# Mutating a minibinder against a Fundidesulfovibrio protein

The target is an S-adenosyl-L-methionine-binding protein from Fundidesulfovibrio, or possibly one domain of it. Its site centres on an exposed strand near the N-terminus, against which a 73-residue minibinder lays a strand and helices of its own.

Target sequence: MPFVRVPVIGVLRTPHFTLEAIPRQAHLAPQAVGRAELYPEFAPGLKGIAPGDRVVLTFRFHKARRTELTTTTRSTGRVCGVFASRSPRRPSRLGESVVEVTAVEPSALVFRGVDMLDGTPLLDIKPWIGPDRDRG

Starting binder: PPWPYVYFVDEAAMTPEERALFDVALRIVESEGGGDPDDSDLSDDDREVLRRASPEYREMVRDAARAYLEEQQ

Predicted structure:
Amino acid sequence: MPFVRVPVIGVLRTPHFTLEAIPRQAHLAPQAVGRAELYPEFAPGLKGIAPGDRVVLTFRFHKARRTELTTTTRSTGRVCGVFASRSPRRPSRLGESVVEVTAVEPSALVFRGVDMLDGTPLLDIKPWIGPDRDRG
Amino acid sequence: PPWPYVYFVDEAAMTPEERALFDVALRIVESEGGGDPDDSDLSDDDREVLRRASPEYREMVRDAARAYLEEQQ
Repeated sequence: MPFVRVPVIGVLRTPHFTLEAIPRQAHLAPQAVGRAELYPEFAPGLKGIAPGDRVVLTFRFHKARRTELTTTTRSTGRVCGVFASRSPRRPSRLGESVVEVTAVEPSALVFRGVDMLDGTPLLDIKPWIGPDRDRG
Repeated sequence: PPWPYVYFVDEAAMTPEERALFDVALRIVESEGGGDPDDSDLSDDDREVLRRASPEYREMVRDAARAYLEEQQ
């Protein structure tokens, strides 16, 4: 099946309008606030999420133009495979970020830990389950 | 469904028939800025390719082609 489609459940609104504006680590911009604005059809899926929760946002790197299966790491200057990196120039362009929810609105989440472009298509939200927590 | 989709296009997985349809869809999408899609200079072969696919499948492939082209730019 050469065509796969995934619903876009909403859009991420962030203060980062260029790739250069995004901090390497989200904690380096602690005042940055993001919003996950859901299409109304998906809003009931927010039930049970509360301020203080951590969630995983799954989104698409919509501005990445092409796939590069190798990349040069900034920390070492060495070439590695794209899957050994967090490069947006990966086959599916899927991104994941763990964020902290600061408010819940009828069709939106407000969060901290912003490391993505404004206008990024949101594909999914899941509770974050860290390695030392069992929420089963 | 009224919500948008993200499309993943795997060119290596296409059969010859799927490739033909995708190529026609690309030509249609590329011509949308210049005029009516029905005036896009589709050949008789192109029209036959479209006819062999269901209307729903043609629409999905056209949307995938549009998304594919947007990712090139």

All structures and binding effects here are computed, not measured. Each step mutates the reference, meaning the best design so far. Residues belong to the binder unless marked as the target's.

At the start, V6 and F8 pair through backbone hydrogen bonds with target V6 and V4, while P4 and D10 extend the pairing to target V8 and P2. Target F3 nestles among V9, M14, F22, Y57, M60, V61 and A64.

## Step 1: F8L/M60I

Is F8L/M60I expected to keep, gain or lose binding? It is likely to lose a great deal, and no reliable complex is predicted.

In the reference, the F8 ring rests on target V4, V6 and S92, while M60 lies against target F3 and R5. Leucine covers less surface than phenylalanine, and branched isoleucine lacks methionine's reach. Either change could loosen the fit.

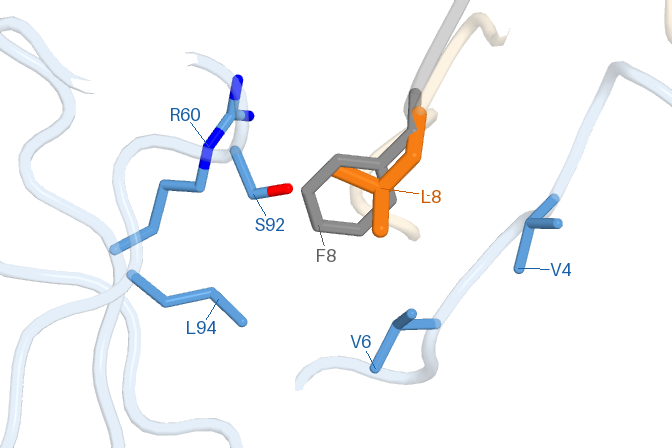
F8L near target V4, V6 and S92, with the old side chain gray, the new one orange and target residues blue. These views use one predicted model apiece and draw its polar contacts as dashes; the description keeps to bonds found in a majority of the models.

## Step 2: Y5F/A64S

If we introduce Y5F/A64S, should we expect the binder to improve? Yes, improvement is expected, and this becomes the reference.

F5 sits on target R5, V6 and P7, as tyrosine did, and S64 still touches target F3. Elsewhere, M60 gains contact with target V4, while D10 stops packing against target P2 but keeps its hydrogen bond. Dropping the tyrosine hydroxyl may suit the nonpolar surface around the target's proline, though neither mutation can be credited alone.

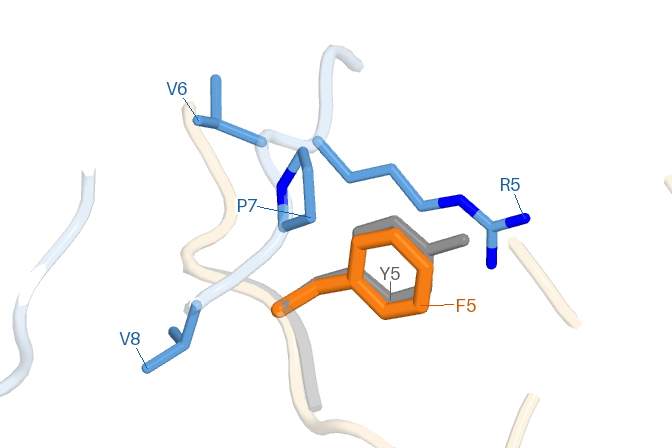
Y5F beside target R5, V6 and P7.

## Step 3: V6M/Y57W

Is V6M/Y57W worth synthesizing for its predicted affinity? No, it is expected to bind far worse, and its placement on the target is uncertain.

V6 lies in the paired strand against target R60 and L123, and Y57 borders target F3 from the third helix. Both replacements are larger and may crowd these spots. Methionine also gives up the branching that makes valine a good strand former.

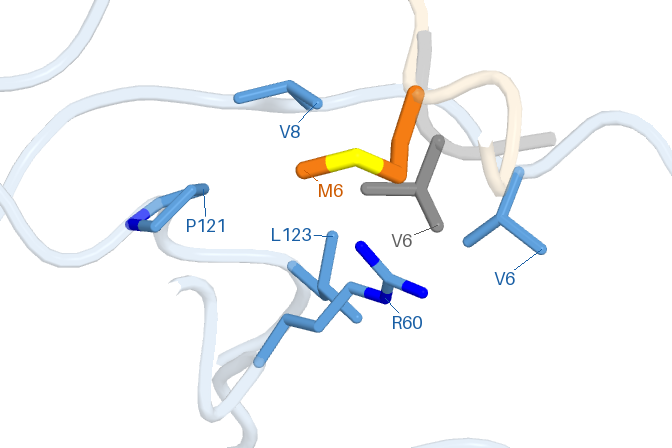
V6M near target V6, R60 and L123.

## Step 4: A13D/E18T/Y57R

Is A13D/E18T/Y57R predicted to be a stronger binder? No, it is predicted to be much weaker, with no dependable binding arrangement.

Loop residue A13 and helix residue E18 flank target P2, while Y57 meets target F3. The variant puts charges at 13 and 57, beside nonpolar target side chains that cannot compensate them. Threonine at 18 also shortens the reach toward the proline.

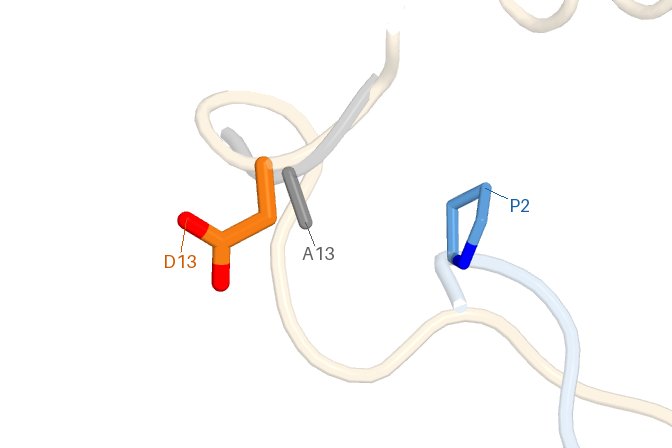
A13D near target P2, overlaid on the reference pose.

## Step 5: F5I/D10F

Is F5I/D10F expected to keep, gain or lose binding? A large loss is predicted, and the complex cannot be modelled with confidence.

Isoleucine removes the flat ring that covers target R5, V6 and P7. D10 bonds to target P2 through its backbone, which phenylalanine could also do, but a bulky hydrophobic group may disturb this loop.

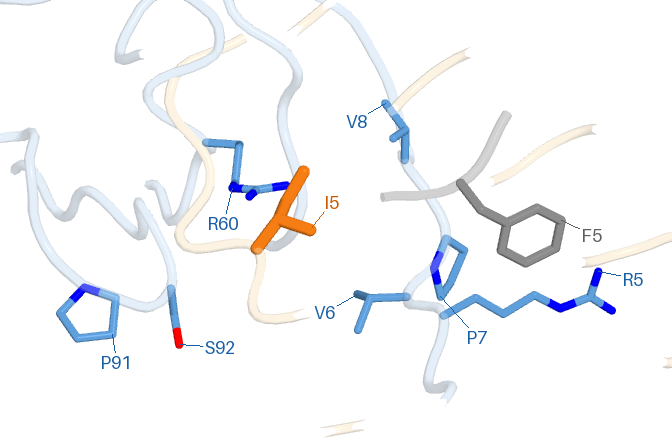
F5I near target R5, V6 and P7, overlaid on the reference pose.

## Step 6: V6N/E18R/F22W

Would we expect V6N/E18R/F22W to improve the binder? No, expect a steep decline, with no convincing docked structure.

Asparagine is polar and a poor strand former, an unpromising substitute for the valine that pairs with target V6. E18R reverses a charge beside target P2, and F22W enlarges a ring that already touches target F3. Any of these could be responsible.

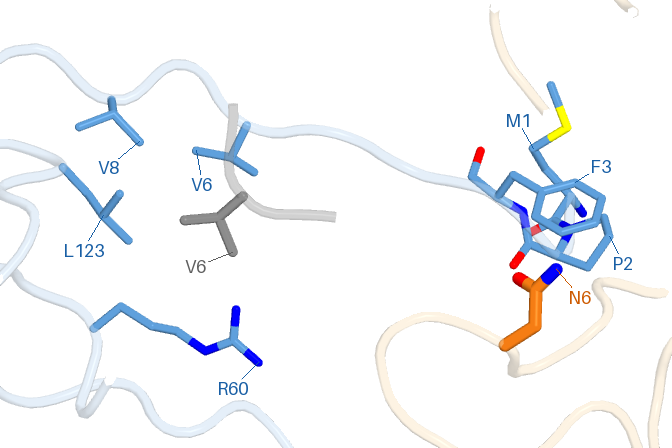
V6N near target V6, R60 and L123, overlaid on the reference pose.

## Step 7: F22Y/E70M

Does the predicted affinity of F22Y/E70M make it worth synthesizing? No, its predicted binding is far worse, and its position on the target is unresolved.

E70, in the third helix, has no persistent target contact, which makes F22 the likelier suspect. Tyrosine would bring a hydroxyl into the hydrophobic cluster around target F3, perhaps without a partner. An indirect effect of E70M remains possible.

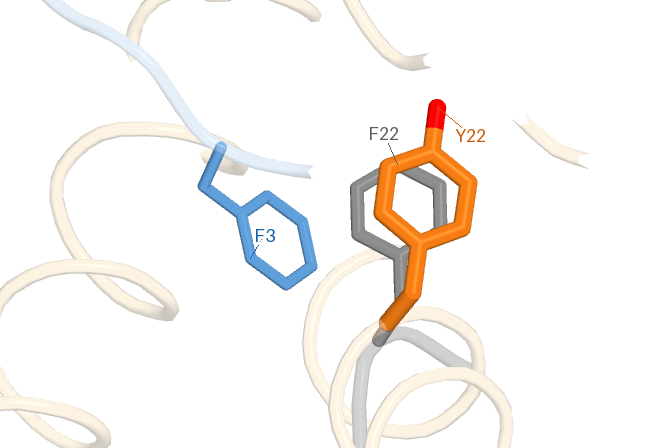
F22Y near target F3, overlaid on the reference pose.

## Step 8: F5W/F8R/E71R

Is F5W/F8R/E71R predicted to be a stronger binder? No, it is modelled as much weaker and finds no trustworthy placement.

E71 forms a salt bridge with target R60, so arginine there could turn attraction into repulsion. F8R adds another positive charge where a ring meets the target's valines, and tryptophan may be too broad for the F5 spot over target P7.

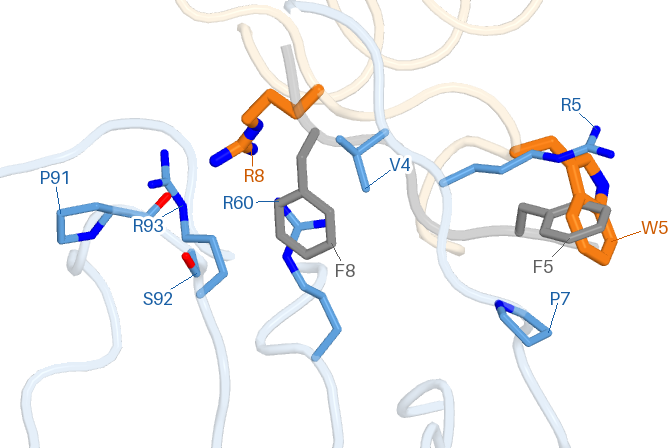
F5W and F8R near target V4, R5, P7 and R60, overlaid on the reference pose.

## Step 9: E18M/S64T/E71R

Is binding expected to hold, rise or fall with E18M/S64T/E71R? It is predicted to fall sharply, and no credible complex emerges.

E71R again removes the acidic partner of target R60. Threonine adds a branch at 64, close against target F3, while methionine removes the charge beside target P2. The recurrence of E71R is suggestive, but it never appears alone.

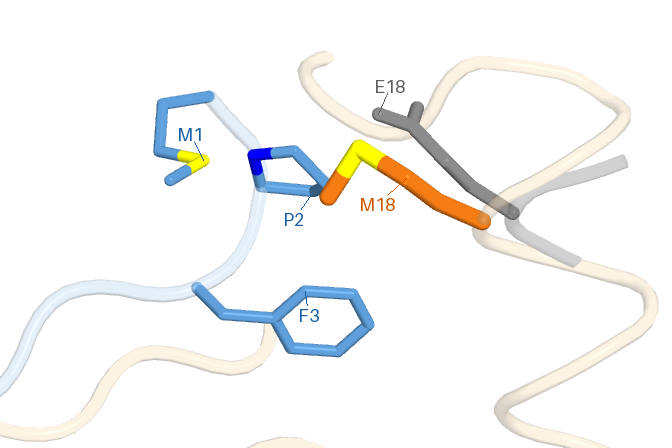
E18M near target M1, P2 and F3, overlaid on the reference pose.

## Step 10: F5L/A13G/E70D

If we make F5L/A13G/E70D, should predicted binding improve? No, expect a large decline, with the binding geometry left in doubt.

Leucine, like isoleucine, may not cover target R5 through P7 as a ring does. Glycine removes the methyl group that A13 presents to target P2 and makes the loop more flexible. E70D acts away from any steady contact, though aspartate is less favorable in a helix.

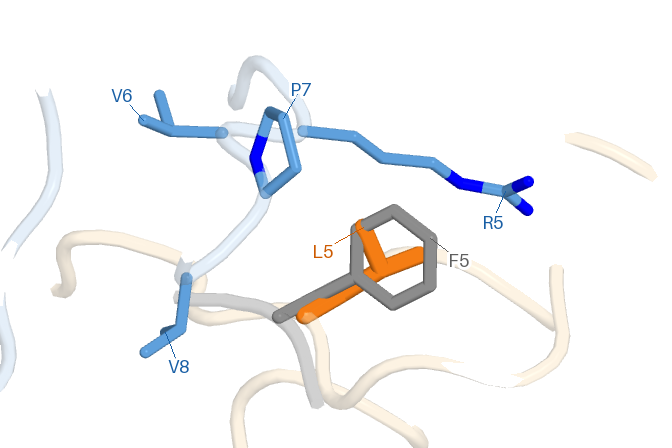
F5L near target R5, V6 and P7.

## Step 11: S64Q/Q73M

Is S64Q/Q73M worth making, judging by its computed affinity? No, it is expected to bind far worse, and the model cannot place it reliably.

Alanine and serine both fit at 64 beside target F3, whereas glutamine, like threonine, may need too much room. The terminal Q73 makes a backbone hydrogen bond with target R65, which methionine would not obviously prevent.

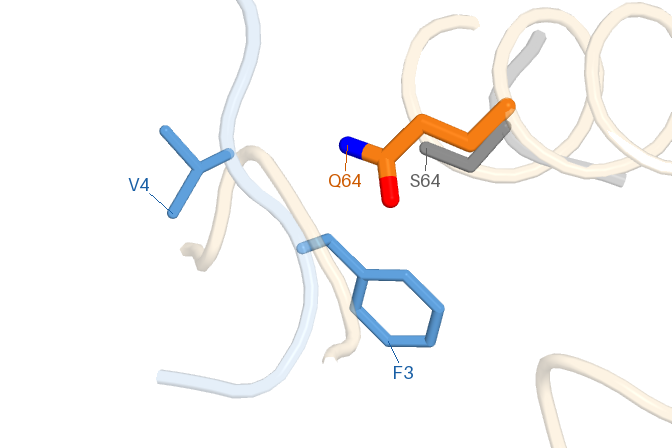
S64Q near target F3 and V4, overlaid on the reference pose.

## Step 12: P2F/W3Y/F5S

Is P2F/W3Y/F5S expected to bind more strongly? No, it is expected to be much weaker, with no well-defined complex.

In the reference's opening loop, P2 touches target E41, and W3 lies against target P7, E41 and F42. The variant swaps a rigid proline for a bulky ring and shrinks the ring at 3. Serine at 5 would also leave target R5 through P7 largely uncovered.

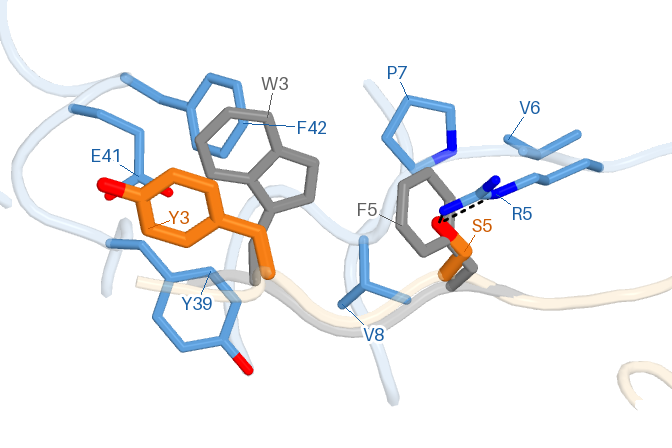
W3Y and F5S near target R5, P7, E41 and F42.

## Step 13: W3Y/M60F

Is W3Y/M60F expected to keep, gain or lose binding? It is likely to gain, and it becomes the reference.

Y3 keeps target P7 and F42 as neighbors and trades target E41 for Y39. F60 touches target F3, V4 and R5, as methionine did, but its rigid ring may fill that space better. The credit cannot be divided, although tyrosine is evidently tolerated at 3, which points to P2F or F5S in the previous step.

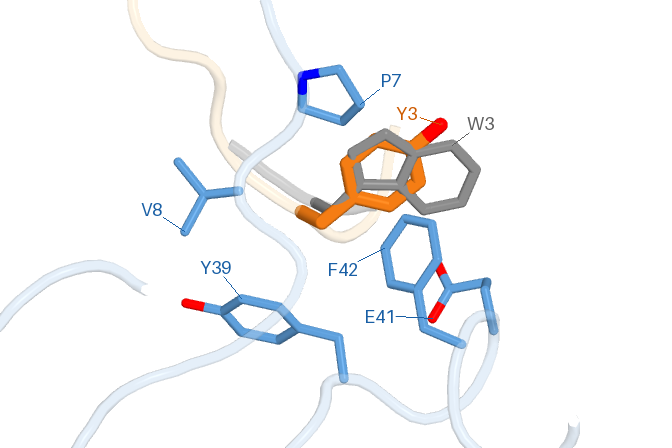
W3Y among target P7, Y39, E41 and F42.

## Step 14: F5L/F8Y

Should we expect an improvement from F5L/F8Y? No, expect a large decline.

Y8 keeps its backbone bond to target V4 and its contacts with target V6 and S92. It also adds packing on target V4 and a hydrogen bond to the backbone of target S92. However, L5 retains only target P7, losing target R5 and V6, and P2 slips off target E41. The lost coverage at 5 plausibly outweighs any gain at 8, though the hydroxyl may carry its own cost.

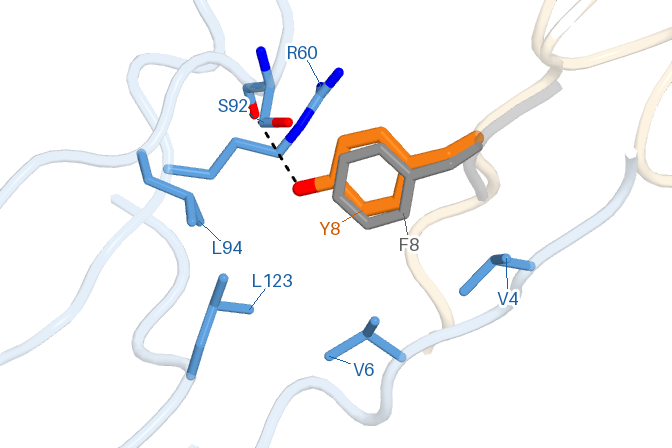
F8Y near target V4, V6 and S92.

## Step 15: Y7I/F8P

Would the predicted affinity of Y7I/F8P justify synthesizing it? No, it is expected to bind far worse, and no reliable arrangement is found.

Proline has no backbone amide hydrogen and bends strands, so at 8 it would likely disrupt the pairing with target V4. Y7I also removes the ring that lies along target R5.

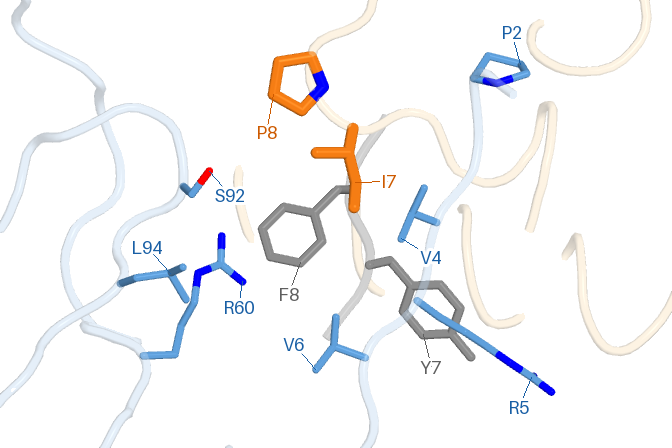
Y7I and F8P near target V4, R5 and V6, overlaid on the reference pose.

## Step 16: F5Y/V6I/V61F

Is F5Y/V6I/V61F predicted to be stronger? No, it is modelled as much weaker, and its docking is uncertain.

F5Y restores the hydroxyl near target P7, and V6I adds a carbon beside target R60. V61F is the biggest change, putting a ring where a compact valine touches target F3. Overfilling that pocket is a plausible but untested explanation.

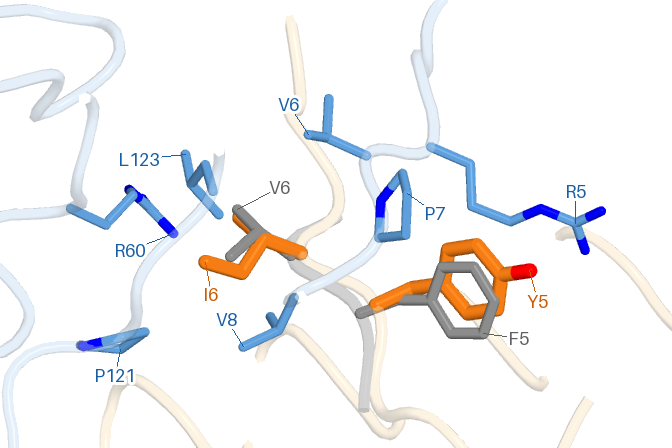
F5Y and V6I near target R5, V6, P7 and R60.

## Step 17: D10N/A25S/E71D

Will D10N/A25S/E71D keep, gain or lose predicted binding? It is likely to gain, and it takes over as the reference.

N10 preserves the backbone bond to target P2, and position 25, in the first helix, makes no lasting target contact before or after. The visible change is at 71, where the shorter acid leaves target R60, forms a salt bridge with target R93 and bonds backbone to backbone with target R66. This may anchor the helix end better, though the other mutations could contribute.

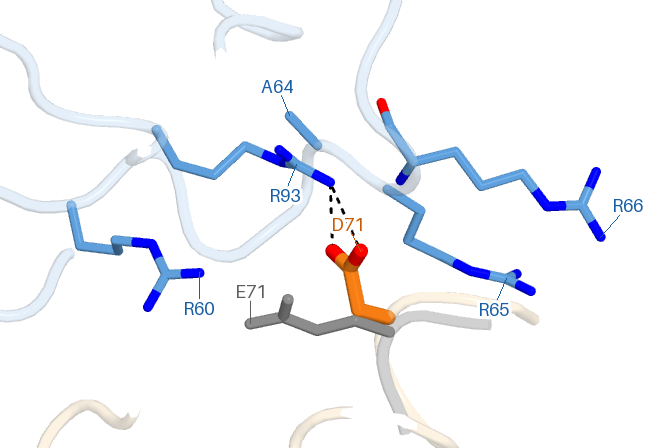
E71D among target R60, R66 and R93.

## Step 18: P4K/F5Y

If we introduce P4K/F5Y, should the binder improve? No, expect a decline, and the reference stands.

K4 keeps the backbone bond to target V8 but loses proline's packing against target V8 and Y39. Nearby, Y3 lets go of target P7 and Y39, and P2 leaves target E41. Y5 keeps the contacts of F5, and F8 picks up target R60. The pattern suggests that proline holds the opening loop in shape.

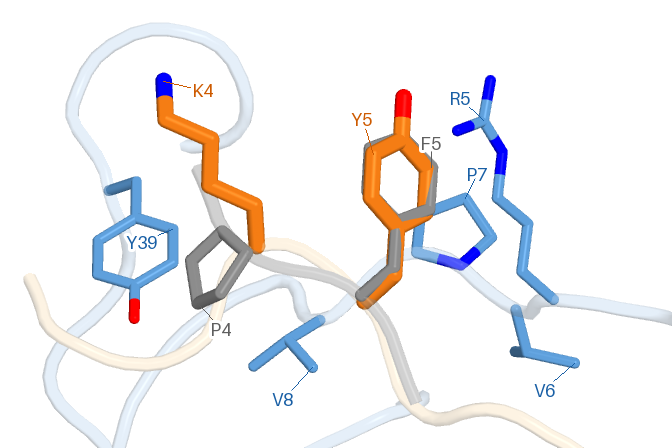
P4K and F5Y near target R5, P7, V8 and Y39.

## What the predictions favor

The best design comes from step 17 and carries W3Y/Y5F/D10N/A25S/M60F/A64S/E71D. Its modelled interface is confident, and its predicted binding is far better than the starting binder's.

Final binder: PPYPFVYFVNEAAMTPEERALFDVSLRIVESEGGGDPDDSDLSDDDREVLRRASPEYREFVRDSARAYLEDQQ

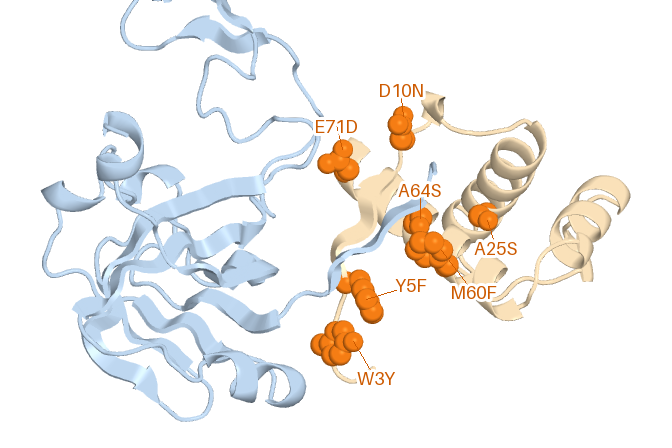
The final complex, with the target pale blue, the binder pale orange and side chains that differ from the start shown as orange spheres.

Because mutations always come in groups, preferences at single positions are inferences. The predictions favor unbroken backbone pairing from positions 4, 6, 8 and 10 to target V8, V6, V4 and P2. Along that stretch they favor proline at 4, valine at 6 and phenylalanine at 5 and 8, with Y7 against target R5 and Y3 against target P7, Y39 and F42.

Target F3 appears to want a snug, mostly hydrophobic pocket, lined by V9, M14, F22, Y57, F60 and V61, with a small residue at 64. A13, M14 and E18 enclose target P2, and an acid at 71 suits the target's nearby arginines.

The changes to avoid are losing the ring at 5 or 8, putting proline or charge into the paired strand, enlarging residues 22, 57, 61 or 64, and placing a positive charge at 71.